Designing a minibinder against a MaoC family dehydratase

The starting design is a helical minibinder of 93 residues that sits against several strands and a loop of its target, a MaoC family dehydratase from Chryseobacterium flavum. All structures and binding effects described here are computed predictions, not measurements.

Target sequence: MIIINNFMEYKSLEGQMVGSSNWHIIDQKQINRFAETTLDDQWIHTNEERAKKESPYRSTIAHGYLTLSLIPYLWKQIAEVRNISMEVNYGIENFRFGQPVKANDKVRLEATIKSVQNLKGTVKVMVGAKLMIKDQVKSAYTGDVVFLYHFS

Starting binder sequence: SSLAGLSEEELEEELEELIEENPGMPIAEMIRDLIFILQFFDSMGSSSSSSAQIQLKIDLAEMLAEILREVSDDEDEYESFMEQIRELRRRFQ

The binder's second helix lays Phe36, Ile37, Phe40 and Phe41 across a largely nonpolar target surface made of Met86, Val88, Tyr90, Leu119, Thr122, Leu148 and His150. On the same helix, Glu29 and Asp33 form salt bridges with target Lys124. The first and third helices gather around Lys120 in the target's loop, while binder Ser48 and Gln53 hydrogen-bond to target Ser85 and His150, respectively. This design is the first running best.

1. Q: What happens on mutating binder glutamine 53 to glutamate? A: The mutant is a better predicted binder and becomes the running best. This third-helix residue hydrogen-bonds to target His150 both before and after. Glutamate has nearly the shape of glutamine but carries a negative charge, which may make it a stronger partner for the histidine.

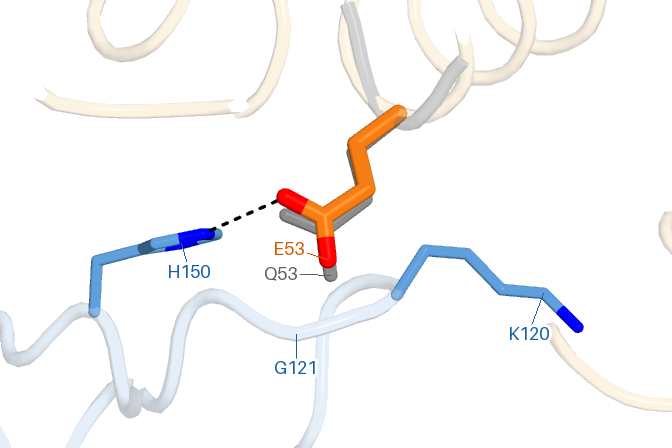
Glutamine 53 to glutamate, with the old side chain gray, the new one orange, and target Lys120, Gly121 and His150 blue. Here and below, any dashes link polar atoms that lie close in one sampled model; the discussion ignores those that don't recur across predictions.

2. Q: What about aspartate 73 to glycine, in a binder loop? A: The mutation is predicted to be tolerated, without benefit, and is not kept. Neither residue makes lasting contact with the target. Binder Asn22 now rests against target Gln117, to no evident effect.

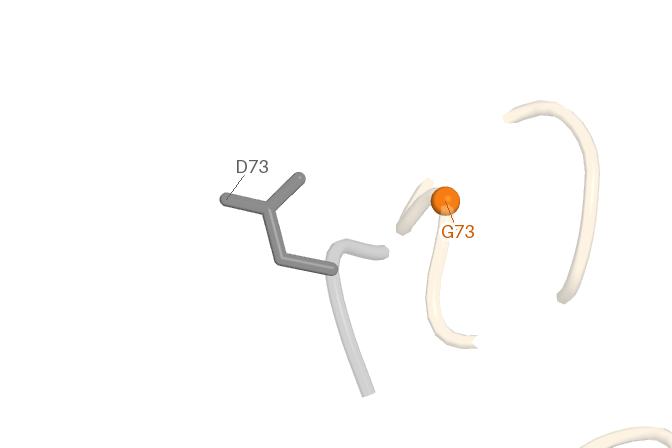
Aspartate 73 to glycine, with no target residue near enough to draw.

3. Q: How does another binder loop mutation, serine 47 to glycine, fare? A: Predicted binding is about the same, so the running best stands. This position has no steady hold on the target with or without its side chain, so there is probably little to lose.

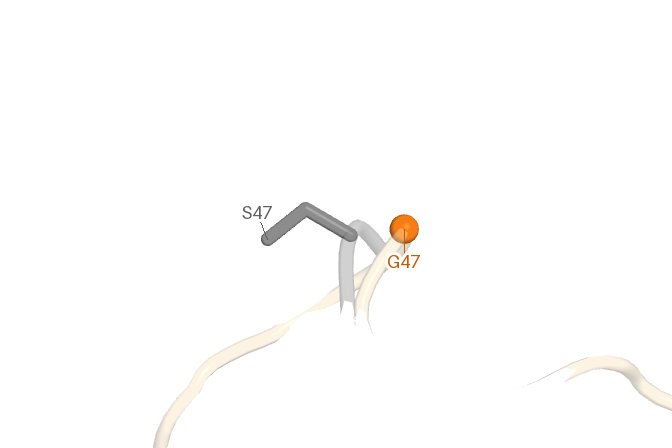
Serine 47 to glycine, with no target residue within drawing range.

4. Q: What follows from phenylalanine 36 to alanine, in the binder's second helix? A: The modelled interface deteriorates, and phenylalanine stays. Its ring lies against target Val88, Tyr90 and Leu148, whereas alanine only grazes Tyr90. Neighbors pick up new packing, but binder Glu29 loses its salt bridge to target Lys124, and binder Asp33 its hydrogen bond to target Tyr90. The ring may both cover the nonpolar patch and position the helix.

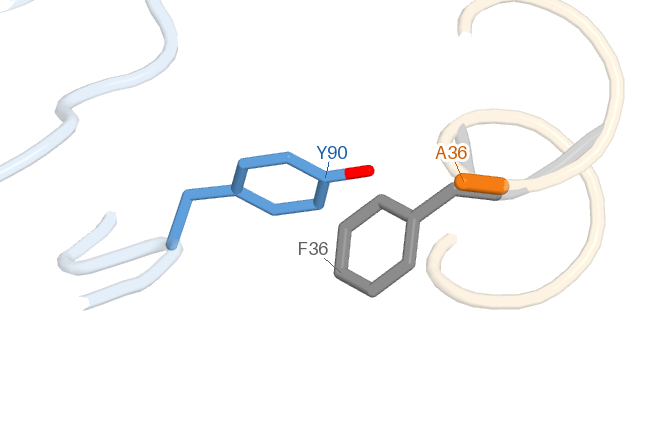
Phenylalanine 36 to alanine beside target Tyr90, with the old binder laid onto the new pose.

5. Q: Does serine 48 to glutamine, in a binder loop, make a difference? A: Predicted binding hardly moves, and the mutation is left behind. Both residues make a backbone hydrogen bond with target Ser85, an interaction that need not depend on the side chain.

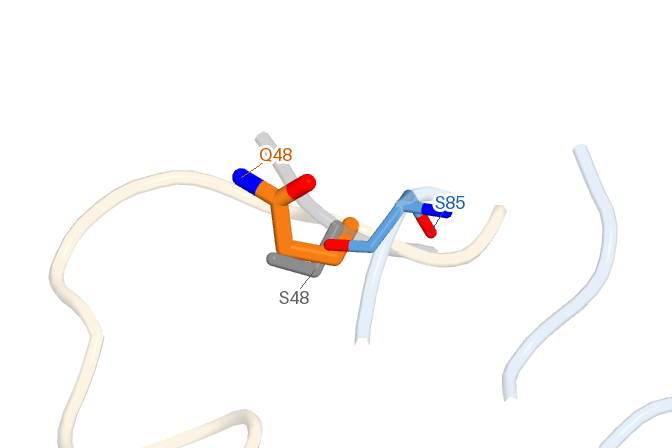
Serine 48 to glutamine beside target Ser85.

6. Q: And leucine 18 to methionine, in the binder's first helix? A: This mutant is a comparable predicted binder, so leucine remains. Methionine nestles against target Leu119 and Lys120 as leucine does, which suggests that either nonpolar side chain can cover the target's leucine and the hydrocarbon stem of its lysine.

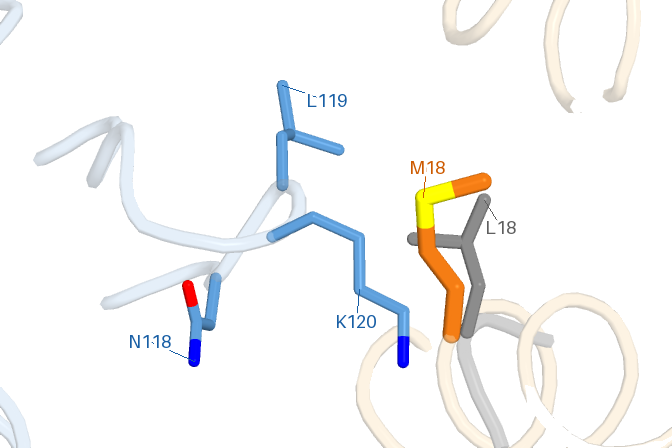
Leucine 18 to methionine with target Asn118, Leu119 and Lys120.

7. Q: What comes of leucine 60 to phenylalanine, in the binder's third helix? A: The mutant is predicted to bind far more weakly and is dropped. Position 60 still touches target Lys120, but binder Leu56 loses that contact, binder Ile37 leaves target Leu119, and the hydrogen bond from binder Glu53 to target His150 disappears. The bulkier ring plausibly pushes the helix out of its fit around the target's loop.

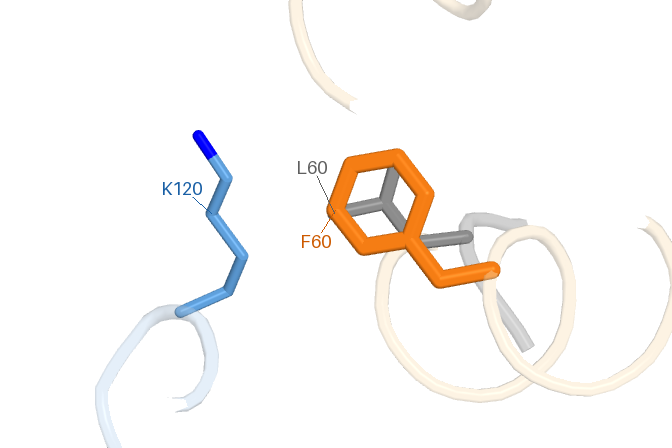
Leucine 60 to phenylalanine beside target Lys120.

8. Q: What is the effect of methionine 44 to alanine, in the binder's second helix? A: It is predicted to diminish binding greatly, so methionine stays. Neither residue touches the target steadily, so direct contacts do not explain the result. The binder's phenylalanines do shift: Phe36 loses target Val88, Phe40 loses target Met86, and Phe41 trades target His150 for Val88 and Leu148. Met44 may help hold these rings in place.

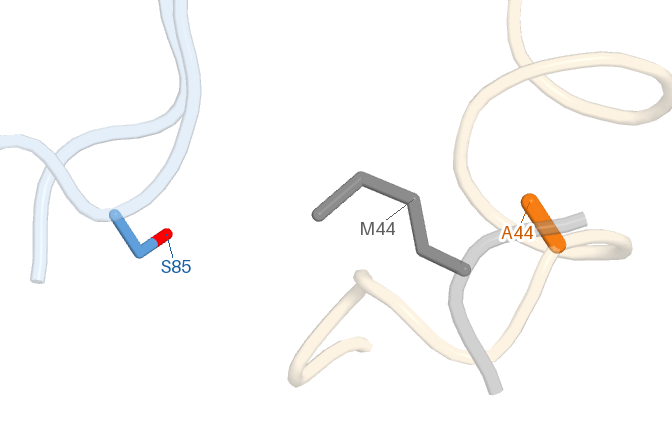
Methionine 44 to alanine near target Ser85.

9. Q: What if the binder combines glutamate 14 to leucine, leucine 18 to asparagine, glutamate 29 to glutamine and isoleucine 37 to asparagine? A: The mutant is a far poorer predicted binder and is set aside. It cannot be placed reliably on the target, so its contacts are unknown. In the running best, the glutamates pair with target Lys120 and Lys124, while binder Leu18 and Ile37 both cover target Leu119. Removing charge and nonpolar surface from the first two helices is a likely cause, though no single mutation can be blamed.

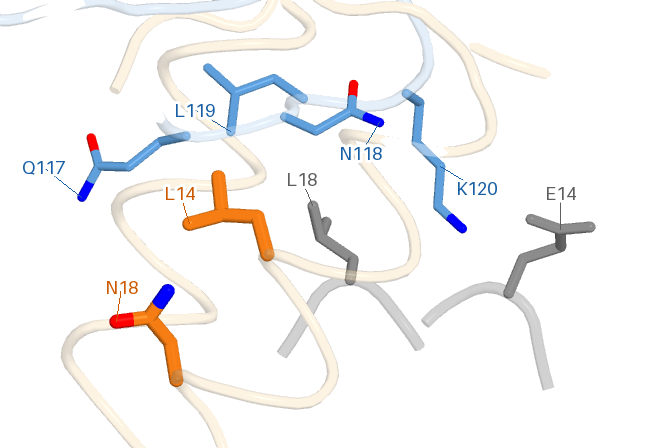
Leucine 18 to asparagine and glutamate 14 to leucine, laid onto the earlier design's pose, with target Gln117, Asn118, Leu119 and Lys120.

10. Q: How does the binder respond to phenylalanine 41 to proline? A: The modelled interface deteriorates sharply, and the running best is unchanged. Phenylalanine rests on target Met86 and His150, whereas proline makes no steady contact. Binder Ile37 moves onto those residues but leaves target Leu119, and binder Phe40 loses its packing. Besides removing the ring, proline may distort the second helix, since it cannot donate a backbone hydrogen bond.

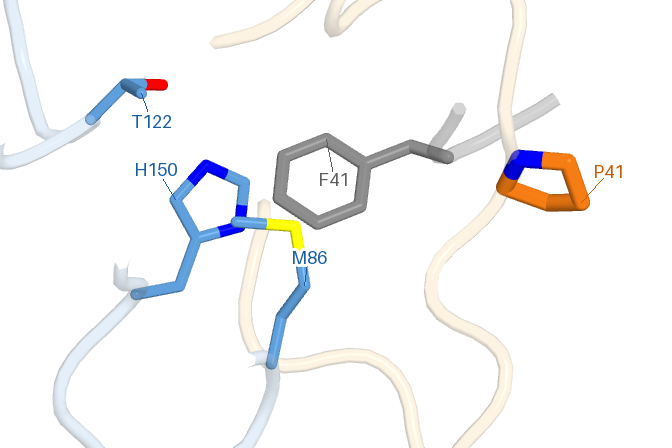
Phenylalanine 41 to proline with target Met86, Thr122 and His150.

11. Q: What about binder phenylalanine 36 to methionine? A: The mutation is predicted to be damaging and is not kept. A backbone hydrogen bond to target Tyr90 replaces the ring's packing on target Val88, Tyr90 and Leu148. As with alanine, binder Glu29 loses its salt bridge and Asp33 its hydrogen bond. Being large and nonpolar seems insufficient here, so the flat ring may matter.

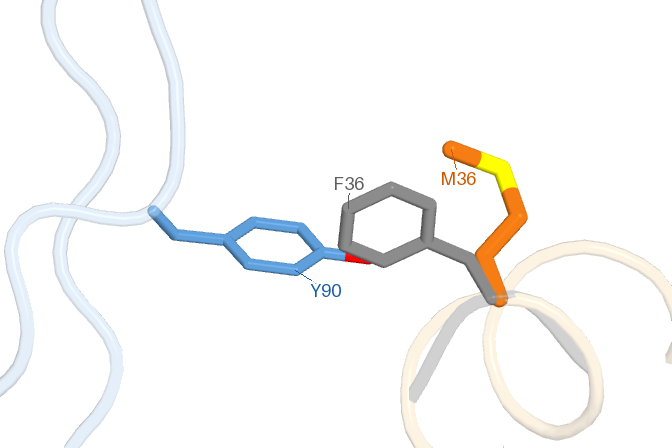
Phenylalanine 36 to methionine beside target Tyr90, with the old binder laid onto the new pose.

12. Q: What follows from serine 49 to alanine, in a binder loop? A: The mutation is predicted to boost binding and joins Glu53 in the running best. Serine already leans on target His150 in the preceding design, and alanine does the same, so the contacts offer no clear reason. Perhaps a methyl group suits the histidine ring better than a hydroxyl that needs a partner.

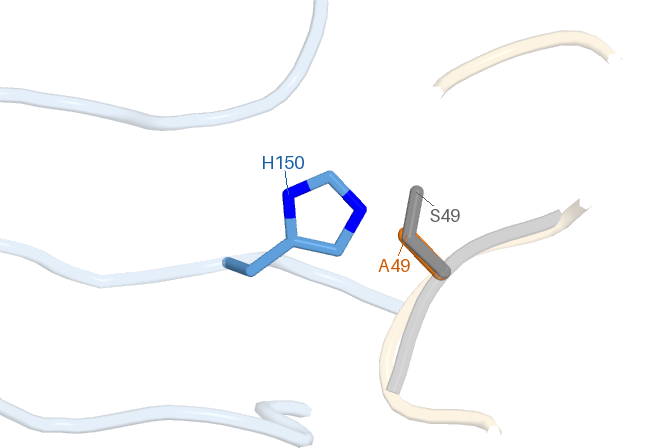
Serine 49 to alanine beside target His150.

13. Q: What if the binder combines isoleucine 31 to valine, phenylalanine 40 to glutamine, serine 48 to valine and glutamine 55 to phenylalanine? A: The mutant is predicted to bind more tightly, and all four mutations enter the running best. Binder Val48 keeps the backbone hydrogen bond to target Ser85 and adds packing there. Binder Gln40 only brushes target Met86 and Val88, which phenylalanine covers, while helical positions 31 and 55 still make no steady contact. Elsewhere, binder Ile37 reaches target Leu148 and binder Met44 reaches target Met86. This repacking may outweigh the lost ring, but the credit belongs to the set.

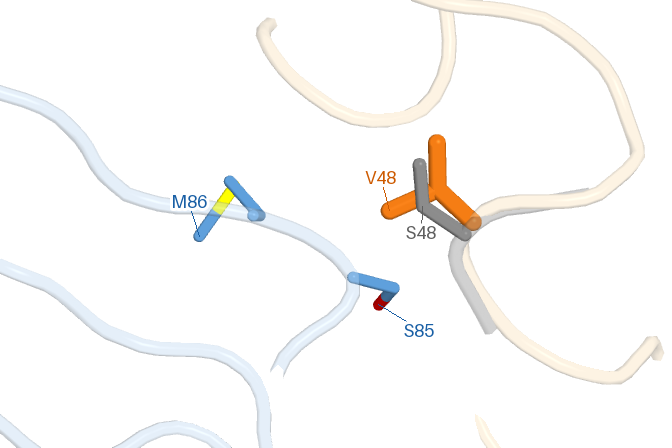
Serine 48 to valine with target Ser85 and Met86.

14. Q: Does binder glutamine 40 to methionine change anything? A: Predicted binding stays about level, and glutamine remains. Methionine also just skims target Met86 and Val88, and binder Ile37 loses target Leu148. With so light a touch, this second-helix position apparently gains little from a more nonpolar side chain.

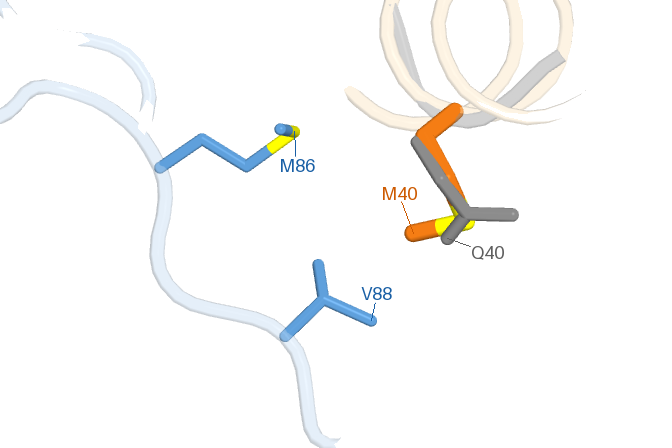
Glutamine 40 to methionine with target Met86 and Val88.

15. Q: What if the binder combines glutamate 14 to glutamine, leucine 18 to tryptophan, aspartate 33 to tyrosine and phenylalanine 41 to arginine? A: The set is predicted to be severely damaging and is discarded. No trustworthy bound arrangement emerges, so only the old contacts offer clues. The mutations remove acidic partners of target Lys120 and Lys124, add bulk by target Leu119, and put a charge where a ring meets target Met86 and His150. Any of these could contribute.

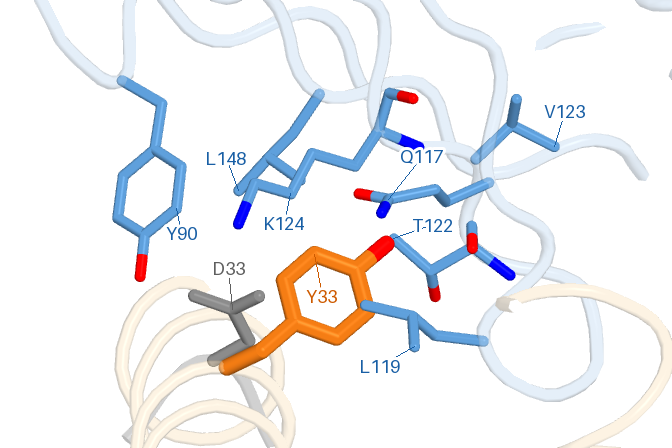
Aspartate 33 to tyrosine, laid onto the earlier design's pose, with target Tyr90, Gln117, Leu119, Thr122, Val123, Lys124 and Leu148.

16. Q: How does valine 48 to isoleucine fare in the binder's loop? A: It is predicted to be tolerated but no better, so valine stays. Both branched side chains lie against target Ser85 with the backbone hydrogen bond intact, and the extra carbon finds no new partner.

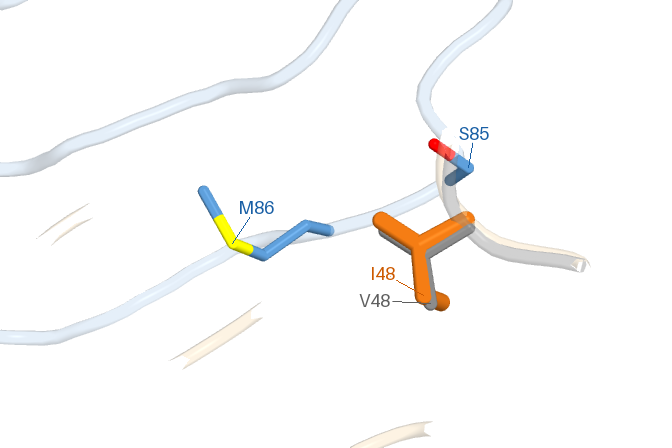
Valine 48 to isoleucine with target Ser85 and Met86.

17. Q: What comes of binder glutamate 53 to glycine? A: The mutant is a poorer predicted binder, and glutamate is retained. The hydrogen bond to target His150 vanishes. Although binder Ala52 moves against that histidine, binder Ala49 leaves it, and binder Val48 lets go of target Ser85. Glutamate may anchor the neighboring loop, and flexible glycine may also loosen the third helix.

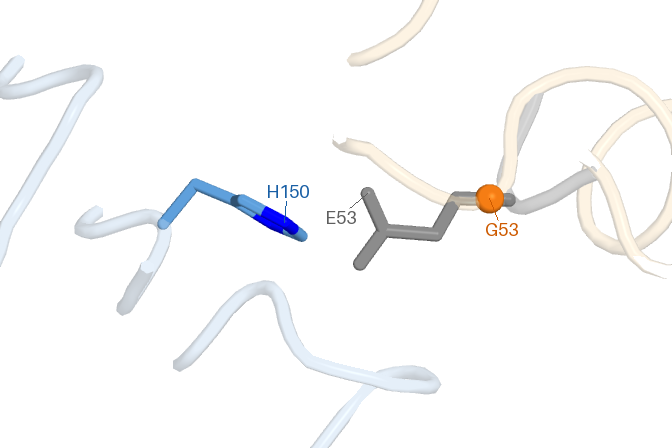
Glutamate 53 to glycine beside target His150.

18. Q: What is the effect of binder phenylalanine 36 to tyrosine? A: The modelled interface holds about steady, and the running best keeps phenylalanine. Tyrosine covers the same target residues, Val88, Tyr90 and Leu148. Taken with the alanine and methionine mutants, this suggests a preference for an aromatic ring, with little gained or lost through the hydroxyl.

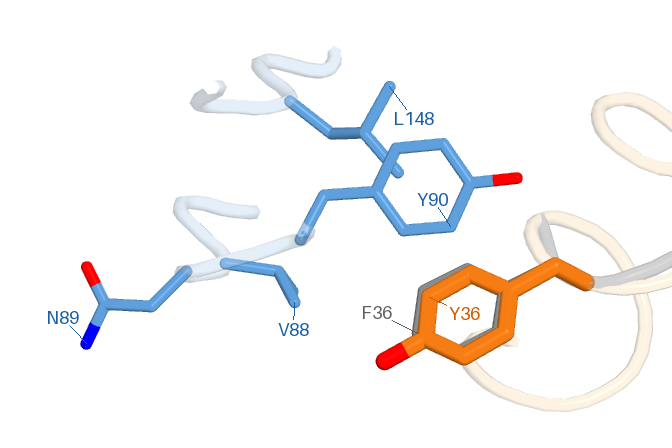
Phenylalanine 36 to tyrosine with target Val88, Asn89, Tyr90 and Leu148.

The best design overall is mutant 13, a far better predicted binder than the start, with a confidently modelled interface. It differs from the starting binder at Val31, Gln40, Val48, Ala49, Glu53 and Phe55.

Final binder sequence: SSLAGLSEEELEEELEELIEENPGMPIAEMVRDLIFILQQFDSMGSSVASSAEIFLKIDLAEMLAEILREVSDDEDEYESFMEQIRELRRRFQ

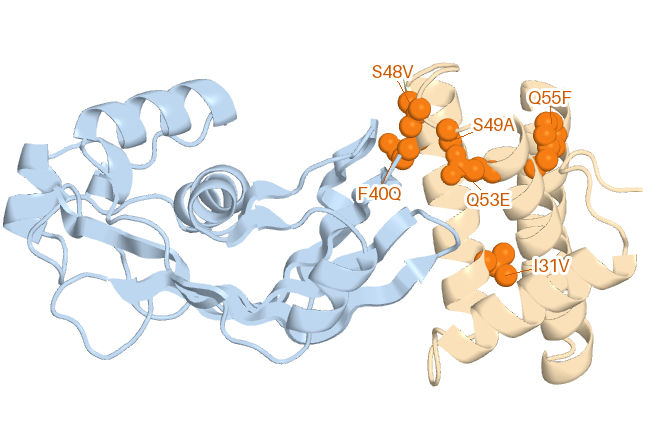
The whole final complex, with the target pale blue, the binder pale orange, and side chains that differ from the start as orange spheres.

What, then, does this target want? The predictions favor a nonpolar helix face across its strands, with an aromatic ring at binder position 36 over target Val88, Tyr90 and Leu148, supported by binder Ile37, Phe41 and Met44. Binder position 40 can do without a ring, at least alongside the other final mutations. The best model also keeps acidic residues facing the target's lysines: binder Glu14 and Glu17 for Lys120, and binder Glu29 and Asp33 for Lys124, although none is tested alone. Beside target Lys120, leucine suits binder position 60, and leucine or methionine suits position 18.

Around target His150, the predictions favor glutamate at binder position 53 and alanine at 49, while position 48 keeps its backbone hydrogen bond to target Ser85 with a range of side chains. They argue against giving the binder alanine or methionine at 36, proline at 41, alanine at 44, glycine at 53 or phenylalanine at 60, and against replacing its salt-bridging and nonpolar interface residues together.